Fitting a minibinder to a DUF7079 family protein

How can a small protein cover exposed aromatic and aliphatic side chains without stranding the polar groups among them? That was the chemical problem posed by this largely helical site on a DUF7079 family protein from Caballeronia. Burying hydrocarbon is generally favorable, but a hydroxyl or charge that loses its water needs another partner.

The target sequence, possibly a single domain of the protein: MGSPIKDEDREILWEYLSEFFTSFPVELLTKGLQIAARYPLGEVEELFFDEIAPACSFNLTITTPALEEGFDREWIIEKIRQGMTYKKKSRPSLAIRRLYYRCIAGGVWKEVESAIRRQRQANEES

The starting 68-residue minibinder: DLFDRFRRLLFRFLGALGRFGEDSRERFEEFLAILEEFFPDVSDDDLREFARDVFDDYEDAYRERYGR

Predicted starting complex, target first:
């Protein structure tokens, strides 16, 4: 098995890290951040840009109102699953997709990365 | 740097997209032109495939967001 992120953790990461695309309070995302803190940042980053951002980035470019209640859990998980079928696209389309979402969601990733690092620091102090 | 220029053009385009309403054909060709500039070795069919996916996703997301 070459994948370091377990399937059960993957869906939790989808649920909790997708909320960084909304106005949902970060202090309520601790469960997802605790799981993310257990994985190498590069692997979480890859999951974020390949799987989460494509389903959620529309919320960055459509102006107000912000989703203060966050995404519906079942809805966002299904949206991410639907996006996984885009792996059937041609190789050039996949390369464009990856660059596109890094451009769109790079700022959100910076927030996610900072939150994960704070969680790691909190874990070490406890 | 080429990546930063791509990002700025892309954000300017996407930031304007929701404000233009129903005239999506002109915006689609503008988005495609941005993609052609930064992916000159990619076939027109592949770029159009990706561009259509993005626009379809945007139209769906716009309706879902305003219908929630």
């Amino acid at each position: 098995m070459g994948s370091p992120i377990k399937d059960e953790d993957r869906e939790i990461l989808w649920e909790y890290l997708s909320e960084f695309f909304t106005s949902f309070p970060v202090e309520l995302l601790t469960k997802g951040l605790q799981i993310a803190a257990r994985y190498p940042l590069g692997e979480v980053e890859e999951l974020f840009f390949d799987e989460i951002a494509p389903a959620c980035s529309f919320n960055l470019t459509i102006t107000t109102p912000a989703l203060e209640e966050g995404f519906d859990r079942e809805w966002i998980i299904e949206k991410i699953r639907q996006g996984m079928t885009y792996k059937k696209k041609s190789r050039p389309s996949l390369a464009i997709r990856r660059l596109y979402y890094r451009c769109i969601a790079g700022g959100v990733w910076k927030e996610v990365e900072s939150a994960i690092r704070r969680q790691r620091q909190a874990n070490e102090e406890s | 740097d080429l990546f930063d220029r791509f990002r700025r053009l892309l954000f300017r385009f996407l930031g304007a997209l929701g404000r233009f309403g129903e005239d999506s054909r002109e915006r689609f060709e503008e988005f495609l032109a941005i993609l052609e500039e930064f992916f000159p070795d990619v076939s027109d069919d592949d770029l159009r495939e990706f561009a259509r996916d993005v626009f379809d996703d945007y139209e769906d997301a716009y309706r879902e967001r305003y219908g929630r």

All structures and outcomes here were predicted by computation, not measured. Each design placed replacements in the best binder so far, called the parent.

Design 1. The R65N variant was predicted to be a better binder than the starting sequence. In a binder loop, Arg65 had hydrogen-bonded to target Asn59 and the backbone of Pro65. Asparagine instead lay against target Phe58 and Trp75, while binder Ala61 reached Trp75 and binder Tyr58 gained a hydrogen bond to target Ser57. The shorter side chain may have let this region settle closer. This became the parent.

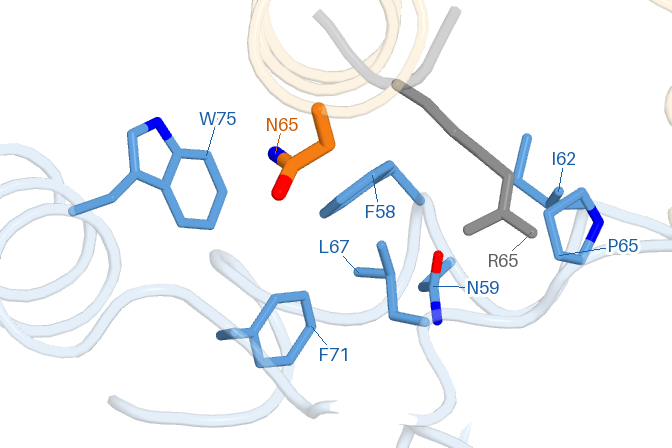
R65N near target Phe58, Asn59, Pro65 and Trp75, with the old side chain gray, the new one orange and target residues blue. Here and below, any dashes link polar atoms that lie close in one sampled model; the text counts only contacts that most of the models share.

Design 2. Introducing S24L lowered predicted binding. Neither side chain at this helix 2 position kept contact with the target, so the effect was presumably indirect. Binder Asp46 gained contacts with target Ser90 and Pro92, while binder Tyr58 lost its hydrogen bonds to target Ser57 and Tyr100. Serine was kept.

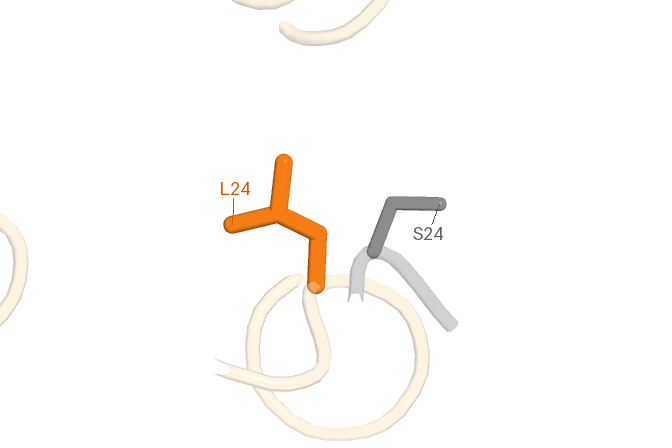
S24L, with no target residue close enough to draw.

Design 3. For D60S, predicted affinity was about level with the parent. Both aspartate and serine, in helix 3, only grazed target Lys79, suggesting that the charge contributed little in this pose. The parent was unchanged.

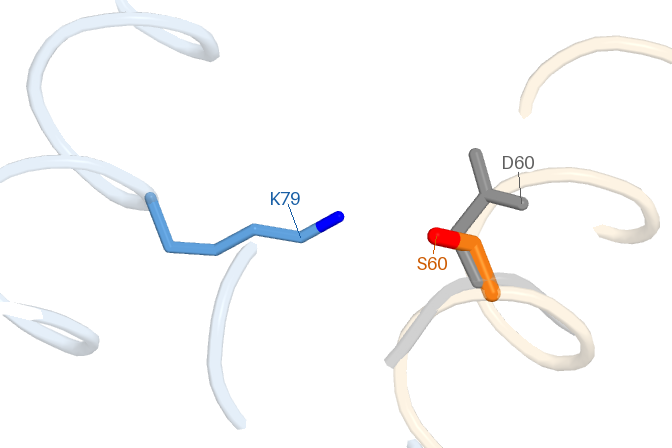
D60S beside target Lys79.

Design 4. The E64M variant was modelled as a worse binder than the parent. Glu64 in helix 3 had accepted a hydrogen bond from target Trp75, whereas methionine merely rested against the ring. Binder Tyr58 also lost its hydrogen bonds. The indole NH probably favored an oxygen partner, and the replacement was dropped.

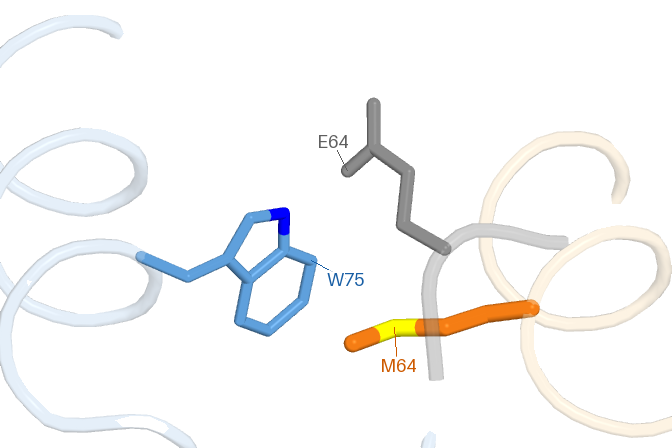
E64M beside target Trp75.

Design 5. Introducing F6Y, F11S, D60R and A61P sharply lowered predicted binding, leaving no reliable pose. Binder Phe6 had covered target Tyr100 and Cys103, Phe11 had met target Leu60 and Ile104, and Ala61 had touched target Phe58 and Trp75. Lost hydrophobic surface, proline within helix 3 or arginine near target Lys79 could each have hurt, but no cause was isolated. All were discarded.

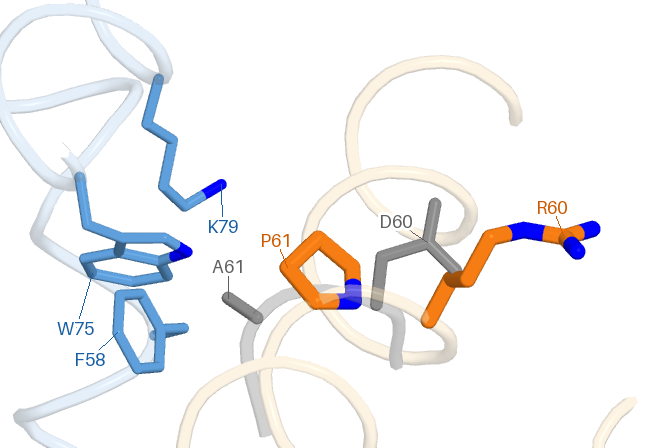
A61P and D60R near target Phe58, Trp75 and Lys79.

Design 6. With R7Y, G15A and D53S, predicted affinity stayed about the same. Binder position 7 lost its hydrogen bond to the backbone of target Cys103, position 53 lost its salt bridge to target Lys89, and Ala15 found no lasting contact. Those polar links may have been worth little in competition with water. The parent stood.

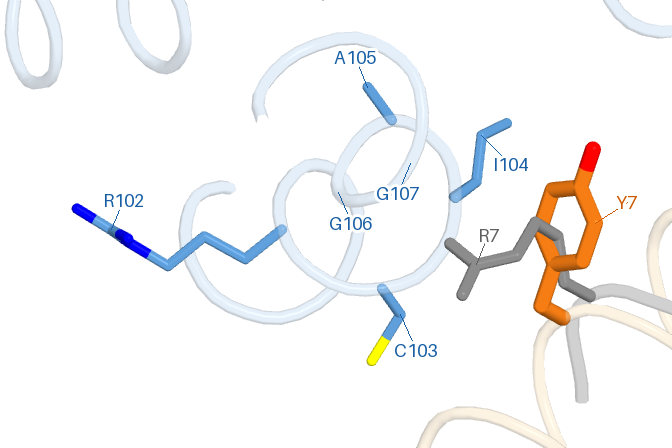
R7Y near target Arg102, Cys103 and Ile104.

Design 7. The L10M variant was predicted to bind about as well as the parent. Leucine in helix 1 had pressed against target Tyr100, while the more flexible methionine only brushed Tyr100 and Ile104. Close packing here appeared dispensable, as did the salt bridge to target Lys89, which disappeared again. Leucine stayed.

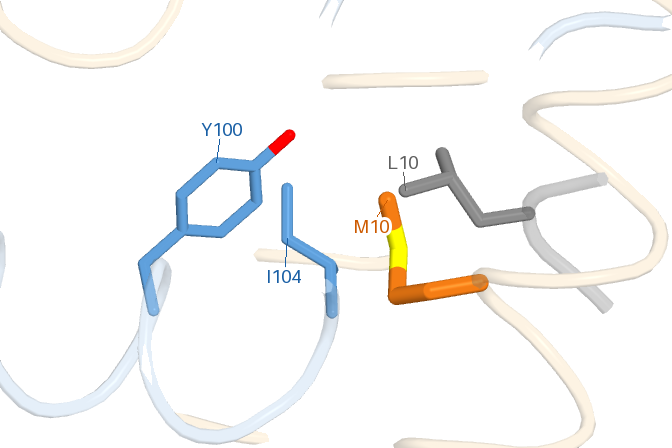
L10M beside target Tyr100 and Ile104.

Design 8. Introducing R7Q, E64D, N65F and G67L reduced predicted binding. Binder Gln7 preserved the bond to target Cys103, Asp64 formed a salt bridge with target Lys79, and Phe65 met target Phe58, Leu67 and Trp75. The binder's own Leu67 found no steady partner, and its Tyr58 lost hydrogen bonds. These mixed changes did not identify a culprit, and the set was dropped.

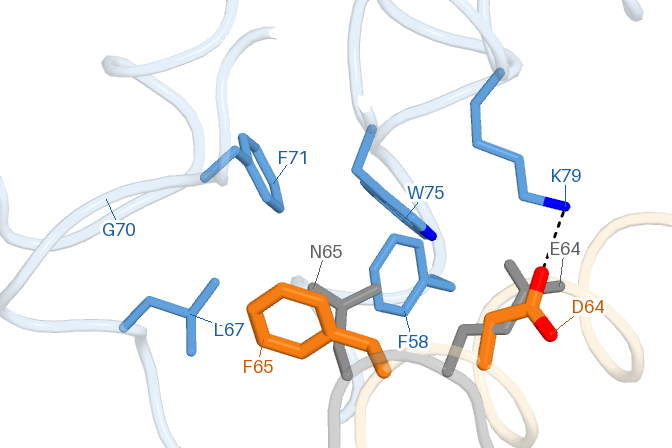
N65F and E64D near target Phe58, Leu67, Trp75 and Lys79.

Design 9. For Y58R, the prediction was roughly equal affinity. Tyrosine in helix 3 had hydrogen-bonded to target Ser57 and Tyr100. Arginine bonded to target Thr61 instead and still lay against Phe58. One polar network apparently substituted for another, so the tyrosine's particular bonds seemed inessential. The parent was retained.

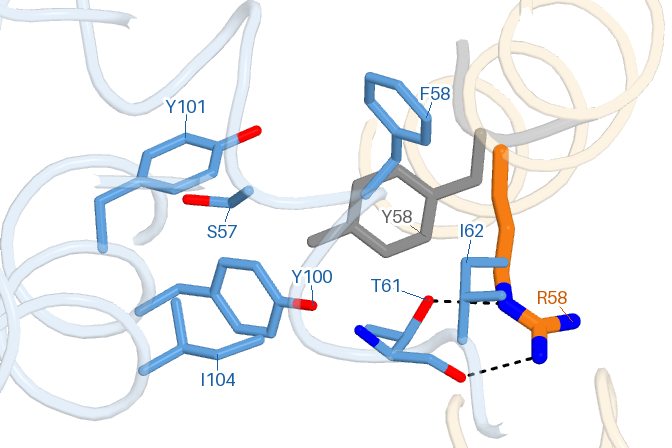
Y58R among target Ser57, Phe58, Thr61 and Tyr100.

Design 10. The variant with L10I, L14I, N65T and Y66L was a worse predicted binder than the parent. The isoleucines preserved contacts with target Tyr100 and Thr61. In the binder loop, however, Thr65 traded target Phe58 and Trp75 for Ile62, and Leu66 lost the tyrosine's contacts with target Phe58, Asn59, Ile62 and Leu67. The loop was the likelier, though unproven, cause. Nothing was kept.

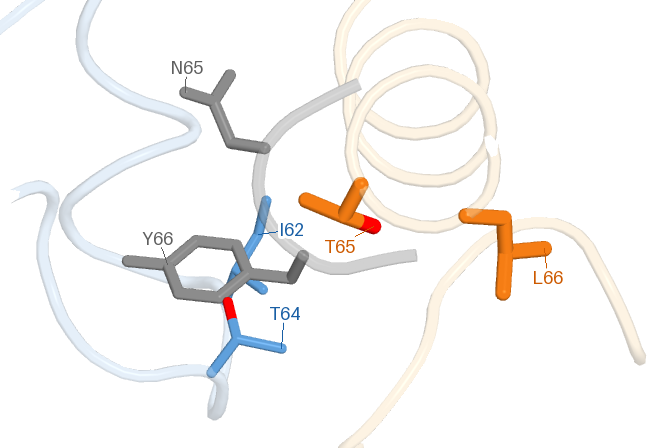
Y66L and N65T near target Ile62 and Thr64, with the old binder laid onto the new pose.

Design 11. Introducing A61S left predicted binding essentially intact. Serine in helix 3 fitted against target Phe58 and Trp75 as alanine had, adding a hydrogen bond to target Lys79, which also paired with binder Asp57. The cost of shedding water may have cancelled these gains. Alanine remained.

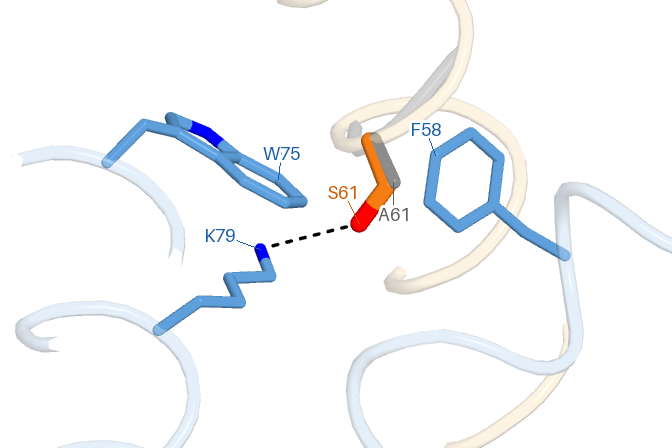
A61S near target Phe58, Trp75 and Lys79.

Design 12. Together, L10P, D46N, F50L and E64D gave about the parent's predicted affinity. The pose shifted: binder position 10 lost target Tyr100, but binder Phe13 moved onto Tyr100 and Ile104. Leu50 still met target Arg97 and Tyr100, Asn46 reached target Ile96, and Asp64 bonded to target Trp75. Repacking may have compensated even for proline in helix 1. The parent stayed.

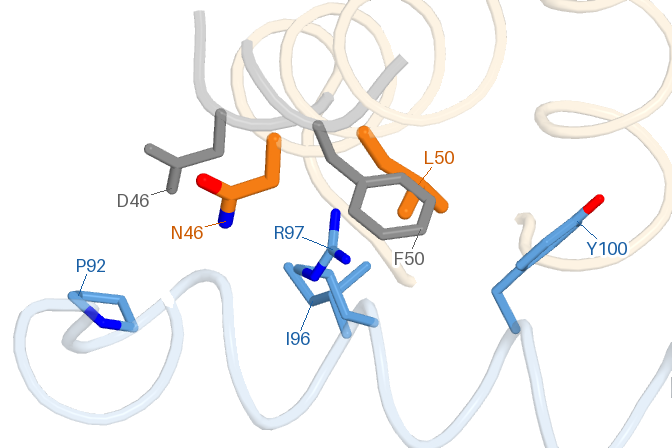
F50L and D46N near target Pro92, Ile96, Arg97 and Tyr100.

Design 13. The F50Y variant was predicted to be a far worse binder, with no dependable pose. Phe50 in helix 3 had nestled against target Ile96, Arg97 and Tyr100. Tyrosine adds only a hydroxyl, which probably lacked room or a polar partner there. That reading also fitted the tolerance of smaller, nonpolar leucine in design 12. Phenylalanine was kept.

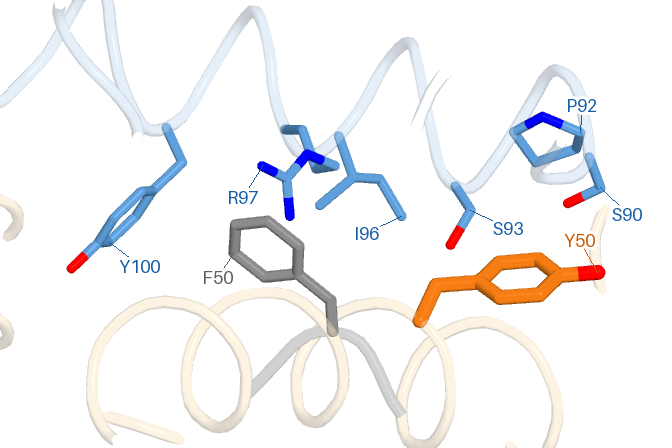
F50Y among target Ser93, Ile96, Arg97 and Tyr100.

Design 14. Introducing L35M, F39L, D46E and Y62R left predicted binding about unchanged. Binder positions 35 and 39 moved from target Tyr100 toward Ile96, Glu46 only skimmed the surface, and position 62 lost target Ile62. In the shifted pose, binder Leu17 covered that isoleucine and the backbone of binder Arg19 bonded to target Thr63, perhaps offsetting the losses. None was adopted.

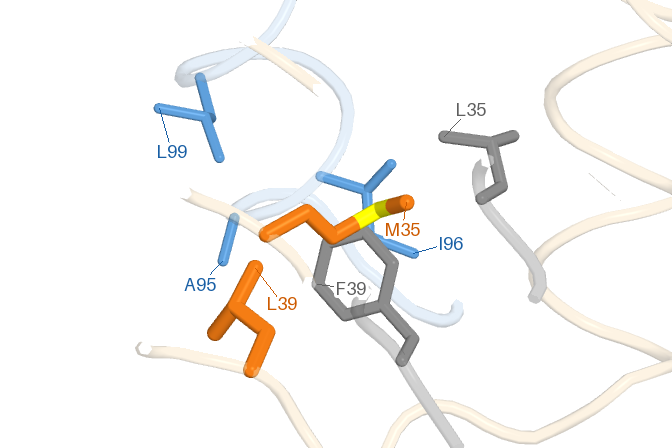
F39L and L35M near target Ala95, Ile96 and Leu99, with the old binder laid onto the new pose.

Design 15. For F6L, L14H and Y62F, computed affinity roughly matched the parent. Binder position 6 exchanged target Tyr100 and Cys103 for Ile104, position 14 moved from target Thr61 to Ile62, and Phe62 touched target Phe58 as well as Ile62. Packing seemed to be redistributed without net benefit, and the parent stood.

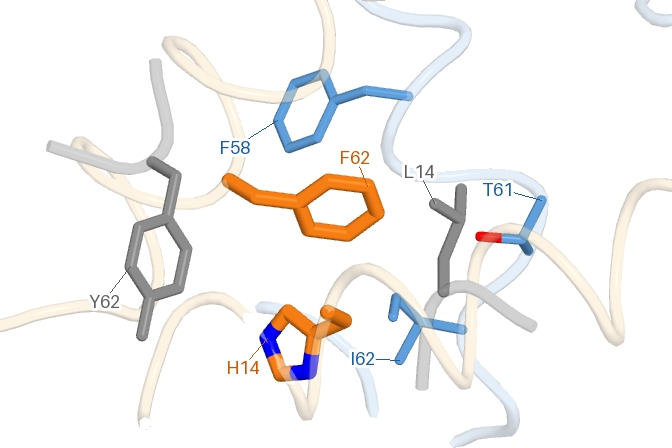
L14H and Y62F near target Phe58, Thr61 and Ile62, with the old binder laid onto the new pose.

Design 16. The variant with F3I, F31W, L35M and N65Y was expected to bind worse than the parent. Binder position 3 lost target Leu99 and Cys103, and position 35 lost target Tyr100, which Trp31 still touched. Tyr65 spread across target Phe58, Leu67, Phe71 and Trp75 and bonded to the Asp72 backbone. Either the lost packing or the added bulk could have been responsible. All were dropped.

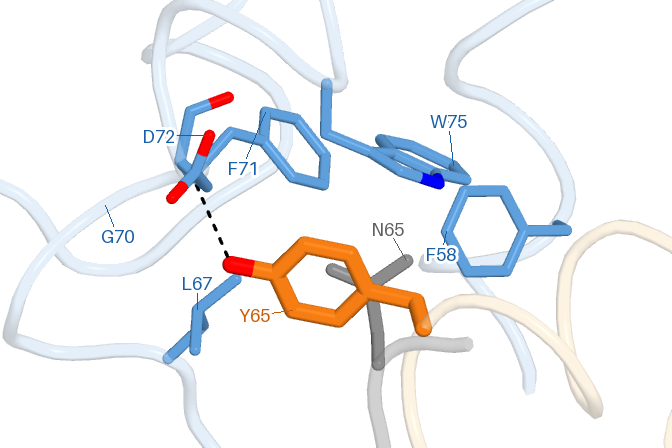
N65Y among target Phe58, Leu67, Phe71, Asp72 and Trp75.

Design 17. Introducing L14Y, Y58L and E64D raised predicted binding. Tyr14 in helix 1 kept target Thr61, reached Ile104 and hydrogen-bonded to Tyr100, formerly a partner of binder Tyr58. Leu58 supplied hydrocarbon against target Phe58 and Ile62, and Asp64 both bonded to and lay against target Trp75. The pose shifted, bringing binder Phe3, Phe6 and Phe20 new contacts while Asn65 left its aromatic partners. Positions 14 and 58 may have usefully exchanged roles, though no replacement was tested alone. This became the parent.

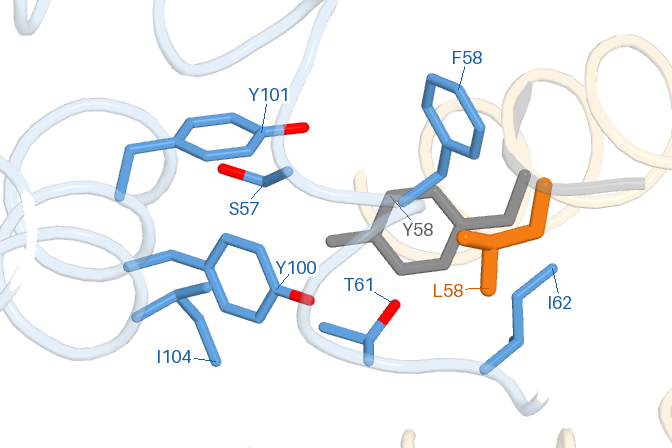
Y58L among target Ser57, Phe58, Ile62 and Tyr100.

Design 18. With R7Q, L9R, A16E and D60S came a predicted affinity gain. Binder Gln7 restored a hydrogen bond to the backbone of target Cys103, and Ser60 replaced a salt bridge to target Lys79 with a hydrogen bond. Arg9 and Glu16 had no lasting target contact and may simply have suited the helix surface. Credit could not be assigned, since D60S alone had been neutral in an earlier parent and R7Q had appeared in a losing set. All were carried forward.

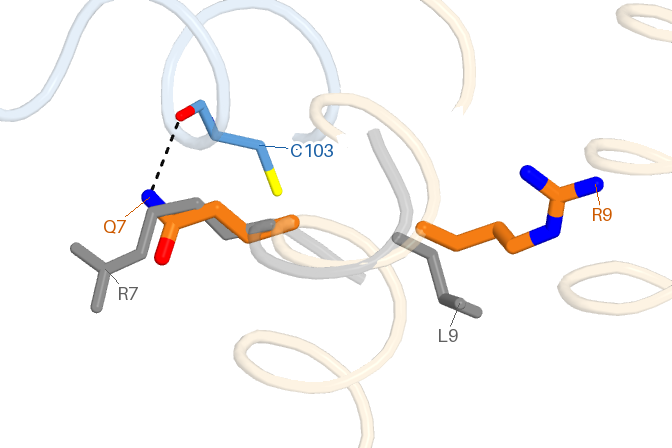
R7Q and L9R with target Cys103.

Design 18 was the best overall, with a confidently modelled interface and far better predicted binding than the start. It carried R7Q, L9R, L14Y, A16E, Y58L, D60S, E64D and R65N.

Its sequence: DLFDRFQRRLFRFYGELGRFGEDSRERFEEFLAILEEFFPDVSDDDLREFARDVFDDLESAYRDNYGR

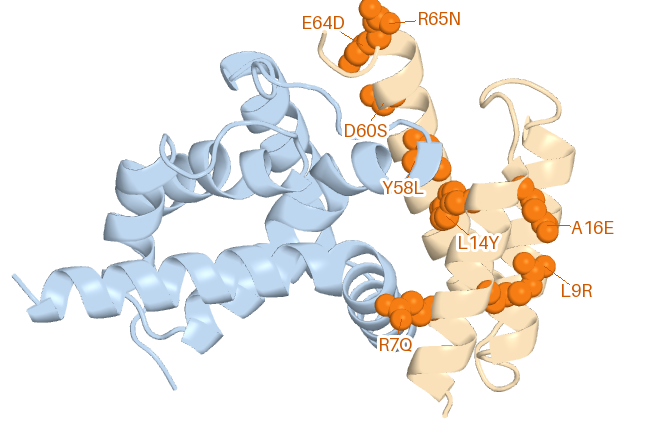
The whole final complex, with the target pale blue, the binder pale orange and side chains that differ from the start as orange spheres.

The predictions favored a broad nonpolar face over target Ile96, Leu99, Tyr100, Cys103 and Ile104, supplied chiefly by binder Phe3, Phe6, Leu10, Phe11, Phe31, Phe39 and Phe50. They also favored, in combination, a tyrosine at binder position 14 bonding to target Tyr100, a leucine at 58 against target Phe58 and Ile62, and a carboxylate at 64 beside target Trp75 and Lys79. Nearby, the best binder had a small residue at 61, asparagine at 65 and an aromatic ring at 66.

The predictions argued most clearly against tyrosine at binder position 50, and also against methionine at 64 and leucine at 24. Aromatic rings at 65, proline at 61 and removal of the rings at 3, 11 or 66 were suspect, though tried only in combinations. Salt bridges to the target's lysines came and went with little apparent effect, so the predictions favored securing the nonpolar fit first and giving the polar groups within it suitable partners.